Student: The target is a NYN domain-containing protein from a candidate division WOR-3 bacterium: MYLIDGYNLLYQFEKDLKKEEINEKRERLISLLKDYCEKRKKKGWIFFDVKSIPLALLPQKIQKSEYLKISYTKDADLAIINLLENTKDITKYTVISSDRKICDYAQRRGFKVLNSQKFKNLLIDFLKGISKIE

The starting nanobody, numbered sequentially, is: QVQLVESGGGSVQAGGSLRLSCAASGVTSSIIFLGWFRQAPGKQREFVAAIILLGSSTYYADSVKGRFTITRDNAKNTMYLQMDSLKPEDTAVYYCNARSFLGGTRRGDYWGQGTQVTVSS

This is the structural model for those sequences.
Amino acid sequence: MYLIDGYNLLYQFEKDLKKEEINEKRERLISLLKDYCEKRKKKGWIFFDVKSIPLALLPQKIQKSEYLKISYTKDADLAIINLLENTKDITKYTVISSDRKICDYAQRRGFKVLNSQKFKNLLIDFLKGISKIE
Amino acid sequence: QVQLVESGGGSVQAGGSLRLSCAASGVTSSIIFLGWFRQAPGKQREFVAAIILLGSSTYYADSVKGRFTITRDNAKNTMYLQMDSLKPEDTAVYYCNARSFLGGTRRGDYWGQGTQVTVSS
């Protein structure tokens, strides 16, 4: 299962993302990740910090599909680290982040880490995939 | 539902330039990917260039980097491909592509009918 640092990944696509664009771009990233996880048959769990989302726009509970769970948390880094700390099977999670604290912790524990920039490139390659010409 | 209409194809001598246009209409708000693909006779369709609508990032096939430029007019839902320093190997049918999502996980994969580009040496 992927554990995804949501804003860390989103920021790889646009460093100067305006406040009024954040909600739309986040929803687009979620839609892409649902399709990616479904097609790859690999479950994901993405975490977004609440401080970057107006309270009125936050869901009251965890959103999920069959292949993707979405959490809005007070501290996405802490939420991911707590999951890793409570997991003995290091093969259960692959961490998607470029945050040094998360990556260093996960690597010291023996979890797989995939840099957000590298994962972005995998998503772009997925989007470049050609559907059959009809 | 999204409809795509390409224009601007034609014949040009090597070293010349062409500009392709792709006008998108219908339900365009859910589009994540706008791209150009090409197919030469007897070859598989290949990626040329794209804009990813999670930001404003553009991507190019290695064979066209530095020669082709993709741009978008947000107000008109129109994408352009400026093709400079054209080579005979650029001869192909060029297709506009859009990928969209409706209701989260549902996606559409939409194609134009294509426009012929012919580059003579």

Tutor: Every structure and outcome here is a computational prediction, not a measurement.

Student: In the first trial, does L53G damage the interface? Binder Leu53, in CDR2, hydrogen-bonds through its backbone to target Lys25 and Arg28.

Tutor: No, predicted binding holds. Glycine keeps both bonds, which need no side chain. The starting design remains the parent sequence.

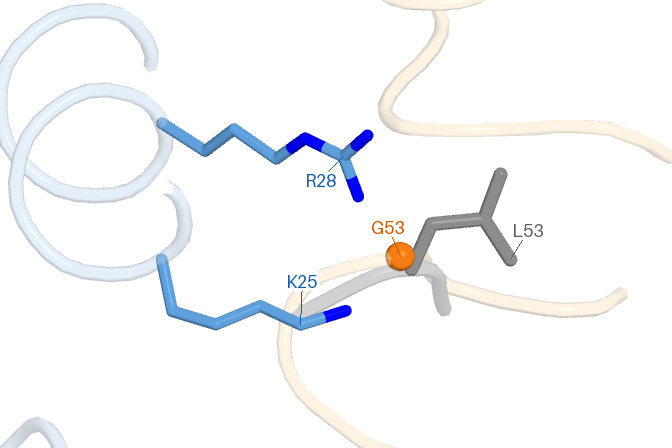
L53G near target Lys25 and Arg28, with the old side chain gray, the new residue orange and target residues blue. Each close-up shows one of several predicted models, with close polar atoms joined by dashes; a bond that most other predictions lack is treated as absent in the text.

Student: Binder Ile32, in CDR1, rests against target Arg28. Does I32L retain less affinity than the parent sequence?

Tutor: Yes, far less is predicted, so it is discarded. No reliable pose emerges, so contacts cannot explain why merely moving a branch matters so much.

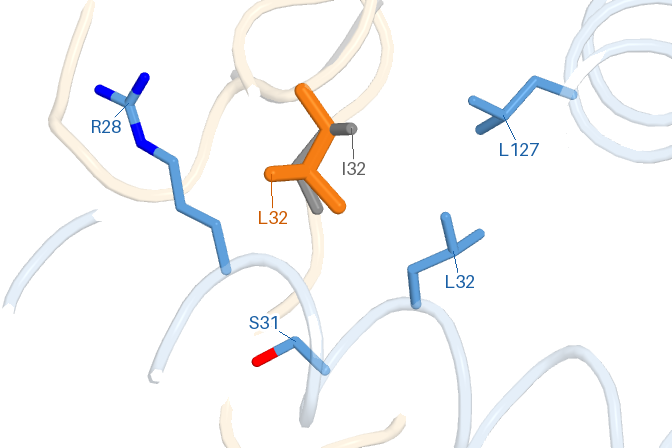
I32L near target Arg28, Ser31, Leu32 and Leu127.

Student: What's the outcome of I31V, F33N and R99L together? Binder Ile31 grazes target Arg28, Phe33 lies against target Leu127 and Lys128, and CDR3's Arg99 touches target Leu127 and hydrogen-bonds to its backbone and Gly129's.

Tutor: A predicted improvement, giving a new parent sequence. The pose shifts: Val31's backbone bonds to target Arg28, Asn33 bonds to target Ser131, and Leu99 meets target Ile130. These pairings look chemically well matched, but no single mutation can be credited.

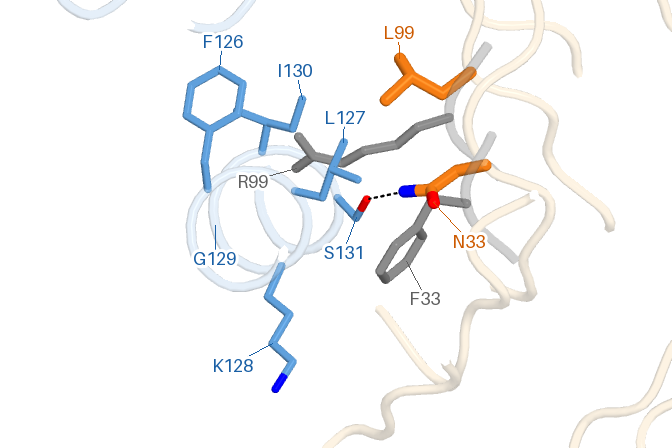
R99L and F33N near target Leu127, Lys128, Ile130 and Ser131.

Student: Assume L54Y and T105A are introduced. Binder Leu54 in CDR2 contacts target Phe13, Lys25 and Leu29, while Thr105 in CDR3 brushes target Glu38. Does binding drop?

Tutor: Yes, it's predicted to drop, and neither is kept. Tyr54 contacts target Phe13, Arg28, Leu32 and Leu127 and bonds to Arg28's backbone, while Ala105 touches target Asp35 and Glu38. Binder Leu53 and Tyr59 lose hydrogen bonds, perhaps because the bulky ring displaces CDR2, though either mutation could be responsible.

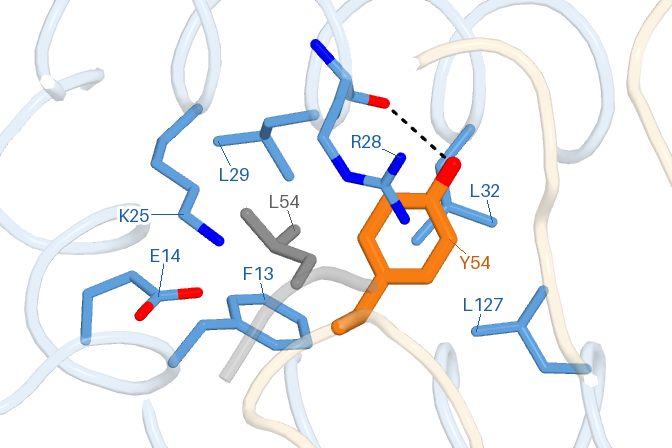
L54Y near target Phe13, Arg28, Leu32 and Leu127.

Student: Binder Ile32 now sits against target Leu127. Does I32Q tend to improve or spoil binding?

Tutor: It improves predicted binding greatly and joins the parent sequence. Gln32 hydrogen-bonds to target Arg28's backbone while lying against target Leu32 and Leu127. Glutamine probably suits this spot because its stem covers nonpolar surface and its amide supplies a bond that neither isoleucine nor leucine can.

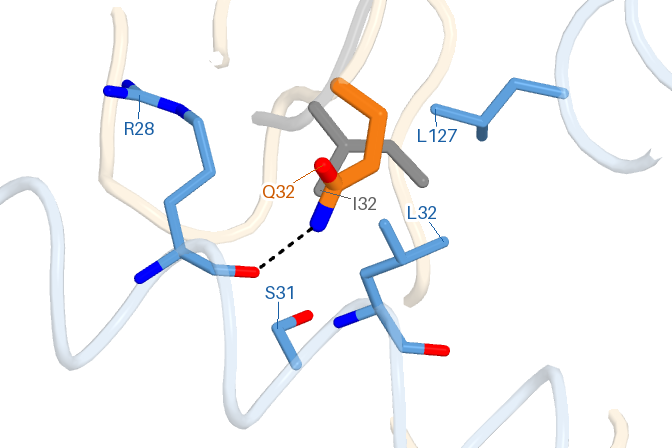
I32Q near target Arg28, Ser31, Leu32 and Leu127.

Student: Do S57I and T105G damage the interface? Binder Ser57 in CDR2 hardly reaches target Ile124, and Thr105 now touches target Glu38 and bonds to it through the backbone.

Tutor: No, they likely benefit binding, and both are carried forward. Ile57 packs against target Ile124, Gly105's backbone bonds to target Lys39, and binder Phe101 gains contacts with target Ser31 and Phe126. Added hydrophobic contact and a more flexible CDR3 are both plausible causes.

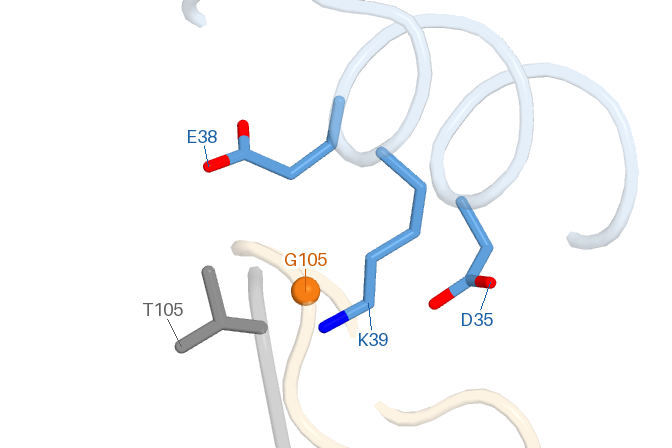
T105G near target Asp35, Glu38 and Lys39.

Student: Binder Gly55 makes a backbone bond to target Glu14, and Ile57 covers target Ile124. Does G55L with I57V retain less affinity?

Tutor: Yes, the prediction is lower, so the parent sequence stays. Leu55 trades that bond for contact with target Phe13 and Ile124, while Val57 has no lasting contact. Leucine may disturb the turn, or valine may be too short.

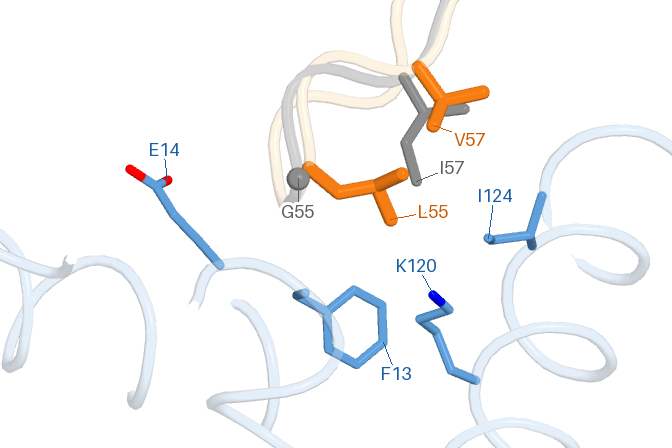
G55L and I57V near target Phe13, Glu14 and Ile124.

Student: What's the outcome of S29A, L53T and Y59K? Binder Ser29 touches target Glu27 and Arg28, Leu53 leans on that arginine, and Tyr59 lies across target Lys128 and Ser131, hydrogen-bonding to the serine.

Tutor: A large predicted reduction, so none is kept. Ala29 bonds to target Arg28 through its backbone, and Thr53 bonds to target Lys25 and Arg28. However, Lys59 touches only target Lys128, a like charge, and binder Gln32 loses its packing on both target leucines. Those losses may outweigh the new bonds.

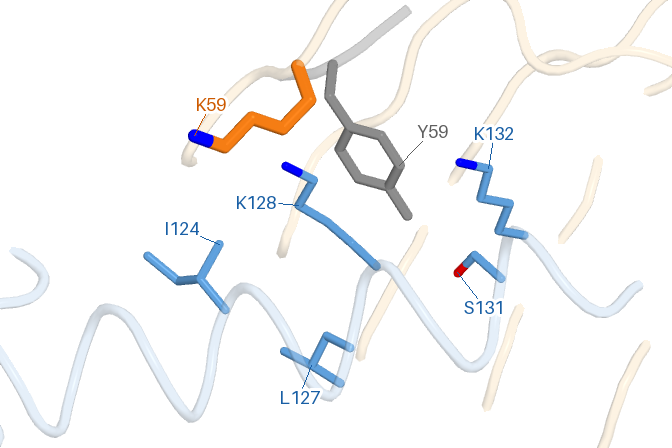
Y59K near target Lys128 and Ser131.

Student: Assume S30V, L54Y and G105R are introduced. Binder Ser30 skims target Ser31, Leu54 nestles among target Phe13, Lys25, Arg28 and Leu29, and Gly105's backbone bonds to target Lys39. Does binding drop?

Tutor: Yes, it's predicted to drop sharply, and the set is rejected. Without a dependable pose, I can only suggest that tyrosine crowds its site or arginine repels target Lys39.

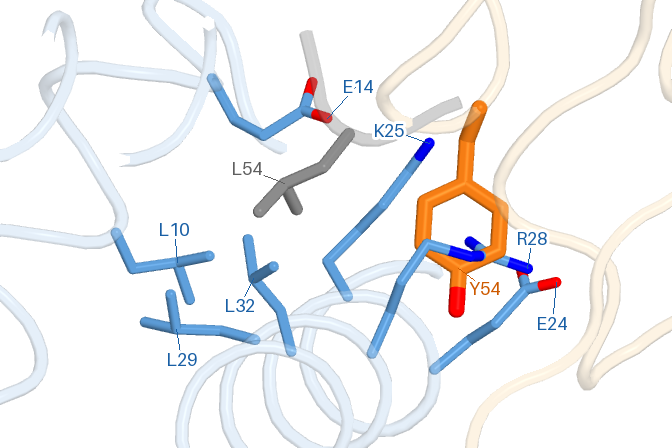
L54Y laid onto the earlier design's pose, near target Lys25, Arg28 and Leu29.

Student: Do T28S and G55S tend to improve or spoil binding? Binder Thr28 and Gly55 make backbone bonds to target Arg28 and Glu14, respectively.

Tutor: They seem to do neither in the prediction, so the parent sequence stands. Ser28 keeps its bond, while Ser55 touches target Phe13 instead of bonding to Glu14. That bond therefore looks dispensable, at least when binder Asn33 and the framework gain contacts, as they do here.

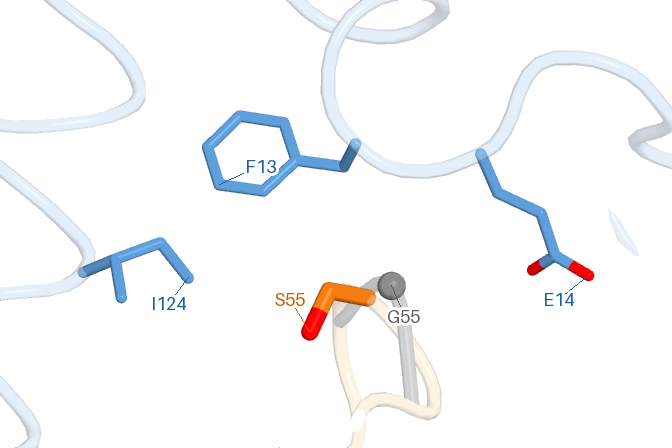
G55S near target Phe13, Glu14 and Ile124.

Student: Binder Leu99 rests on target Ile130. Does L99Y damage the interface?

Tutor: No, binding likely holds, though the mutation isn't adopted. Tyr99 keeps that contact, reaches target Leu127 and hydrogen-bonds to target Asp35. Binder Gln32 and Phe101 both lose bonds to target Ser31, so gains and losses may cancel.

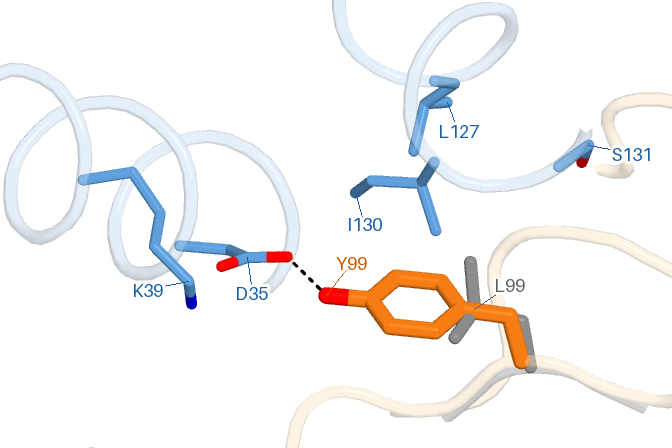
L99Y near target Asp35, Leu127 and Ile130.

Student: Does combining Q32I, L99V and F101Y retain less affinity? Binder Gln32 bonds to target Arg28 and Ser31 and touches Leu32 and Leu127. Leu99 meets target Ile130. Phe101 contacts target Leu32, Asp35, Phe126, Leu127 and Ile130, with a backbone bond to Ser31.

Tutor: Yes, it's predicted to retain less and is dropped. Ile32 keeps only target Leu127, Val99 still meets target Ile130, and Tyr101 touches just target Ser31 and Asp35. Undoing the helpful glutamine could suffice, though tyrosine's hydroxyl may also suit the hydrophobic patch poorly.

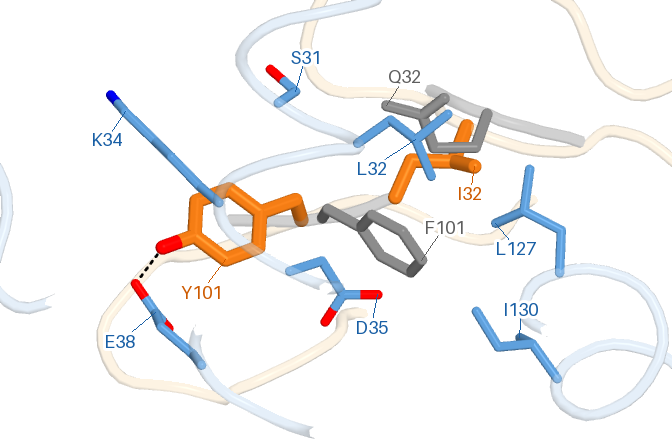
F101Y and Q32I near target Ser31, Leu32, Asp35 and Leu127.

Student: What's the outcome of R106L? Binder Arg106, in CDR3, has only a glancing contact with target Asp35.

Tutor: No meaningful shift is predicted, and the parent sequence is unchanged. Leu106 makes no persistent contact, suggesting this side chain lies outside the working interface.

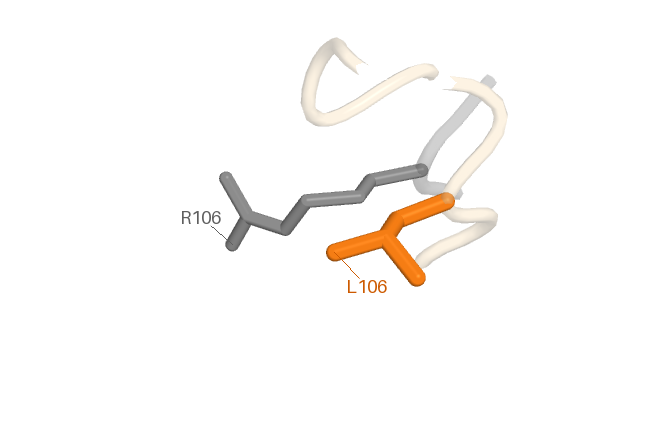
R106L, with no target residue close enough to be drawn.

Student: Assume S29G, L54R and G105K are introduced. Binder Ser29 touches target Glu27 and Arg28, Leu54 sits among target Phe13, Lys25, Arg28 and Leu29, and Gly105 bonds to target Lys39. Does binding drop?

Tutor: Yes, a steep drop is predicted, so these are discarded. There is no trustworthy pose to inspect. Positive charges beside target Lys25, Arg28 and Lys39 could be repelled, but the mutations' effects can't be separated.

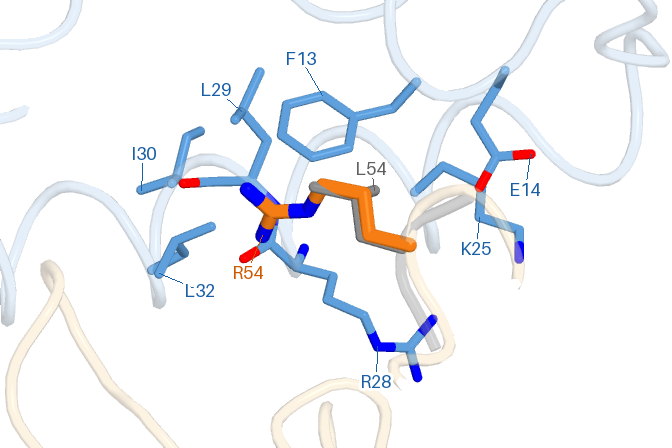
L54R laid onto the earlier design's pose, near target Phe13, Lys25, Arg28 and Leu29.

Student: Binder Asn33 hydrogen-bonds to target Ser131. Does N33L tend to improve or spoil binding?

Tutor: Neither, by prediction, so asparagine stays. Leu33 contacts target Leu127 while binder Gln32 loses its hold on that residue, apparently an even exchange.

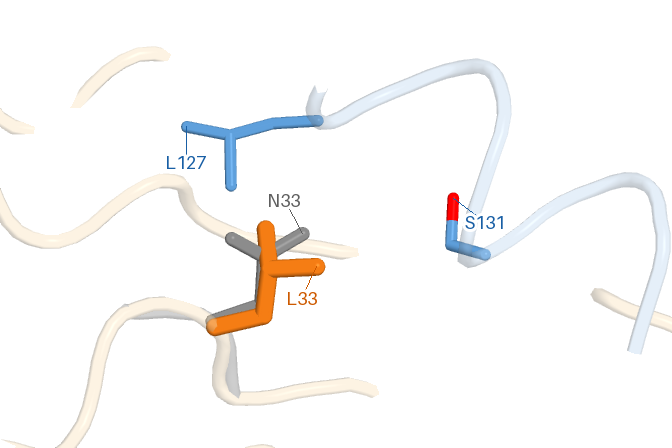
N33L near target Leu127 and Ser131.

Student: Which design is best overall?

Tutor: The parent sequence carrying I31V, I32Q, F33N, S57I, R99L and T105G, with a confidently modelled interface and far better predicted binding than the start: QVQLVESGGGSVQAGGSLRLSCAASGVTSSVQNLGWFRQAPGKQREFVAAIILLGSITYYADSVKGRFTITRDNAKNTMYLQMDSLKPEDTAVYYCNALSFLGGGRRGDYWGQGTQVTVSS

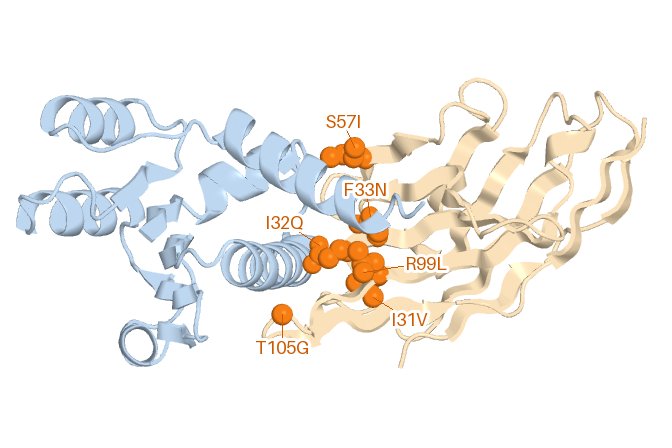
The final complex, with the target pale blue, the binder pale orange and side chains that differ from the start as orange spheres.

Student: What does this target want from a binder?

Tutor: The predictions favor hydrophobic cover for its helices, edged with hydrogen bonds. The clearest preference is glutamine at binder position 32, which bonds to target Arg28 and Ser31 while covering Leu32 and Leu127. Isoleucine and leucine fare worse there.

The modelled interface also rests on binder Phe101 in the patch around target Leu32, Phe126 and Ile130, Leu54 against target Phe13 and Leu29, Ile57 against target Ile124, and Tyr59 at target Ser131. Flexible Gly105 approaches target Lys39, and binder Arg107 forms a salt bridge with target Asp35. None of these is tested alone. Binder position 99 accepts leucine or tyrosine against target Ile130, and positions 33, 53 and 106 tolerate the replacements tried singly.

The predictions discourage tyrosine at binder positions 54 and 101, and new positive charges at 54, 59 and 105, beside the target's lysines and arginine, although those warnings all come from combined mutations.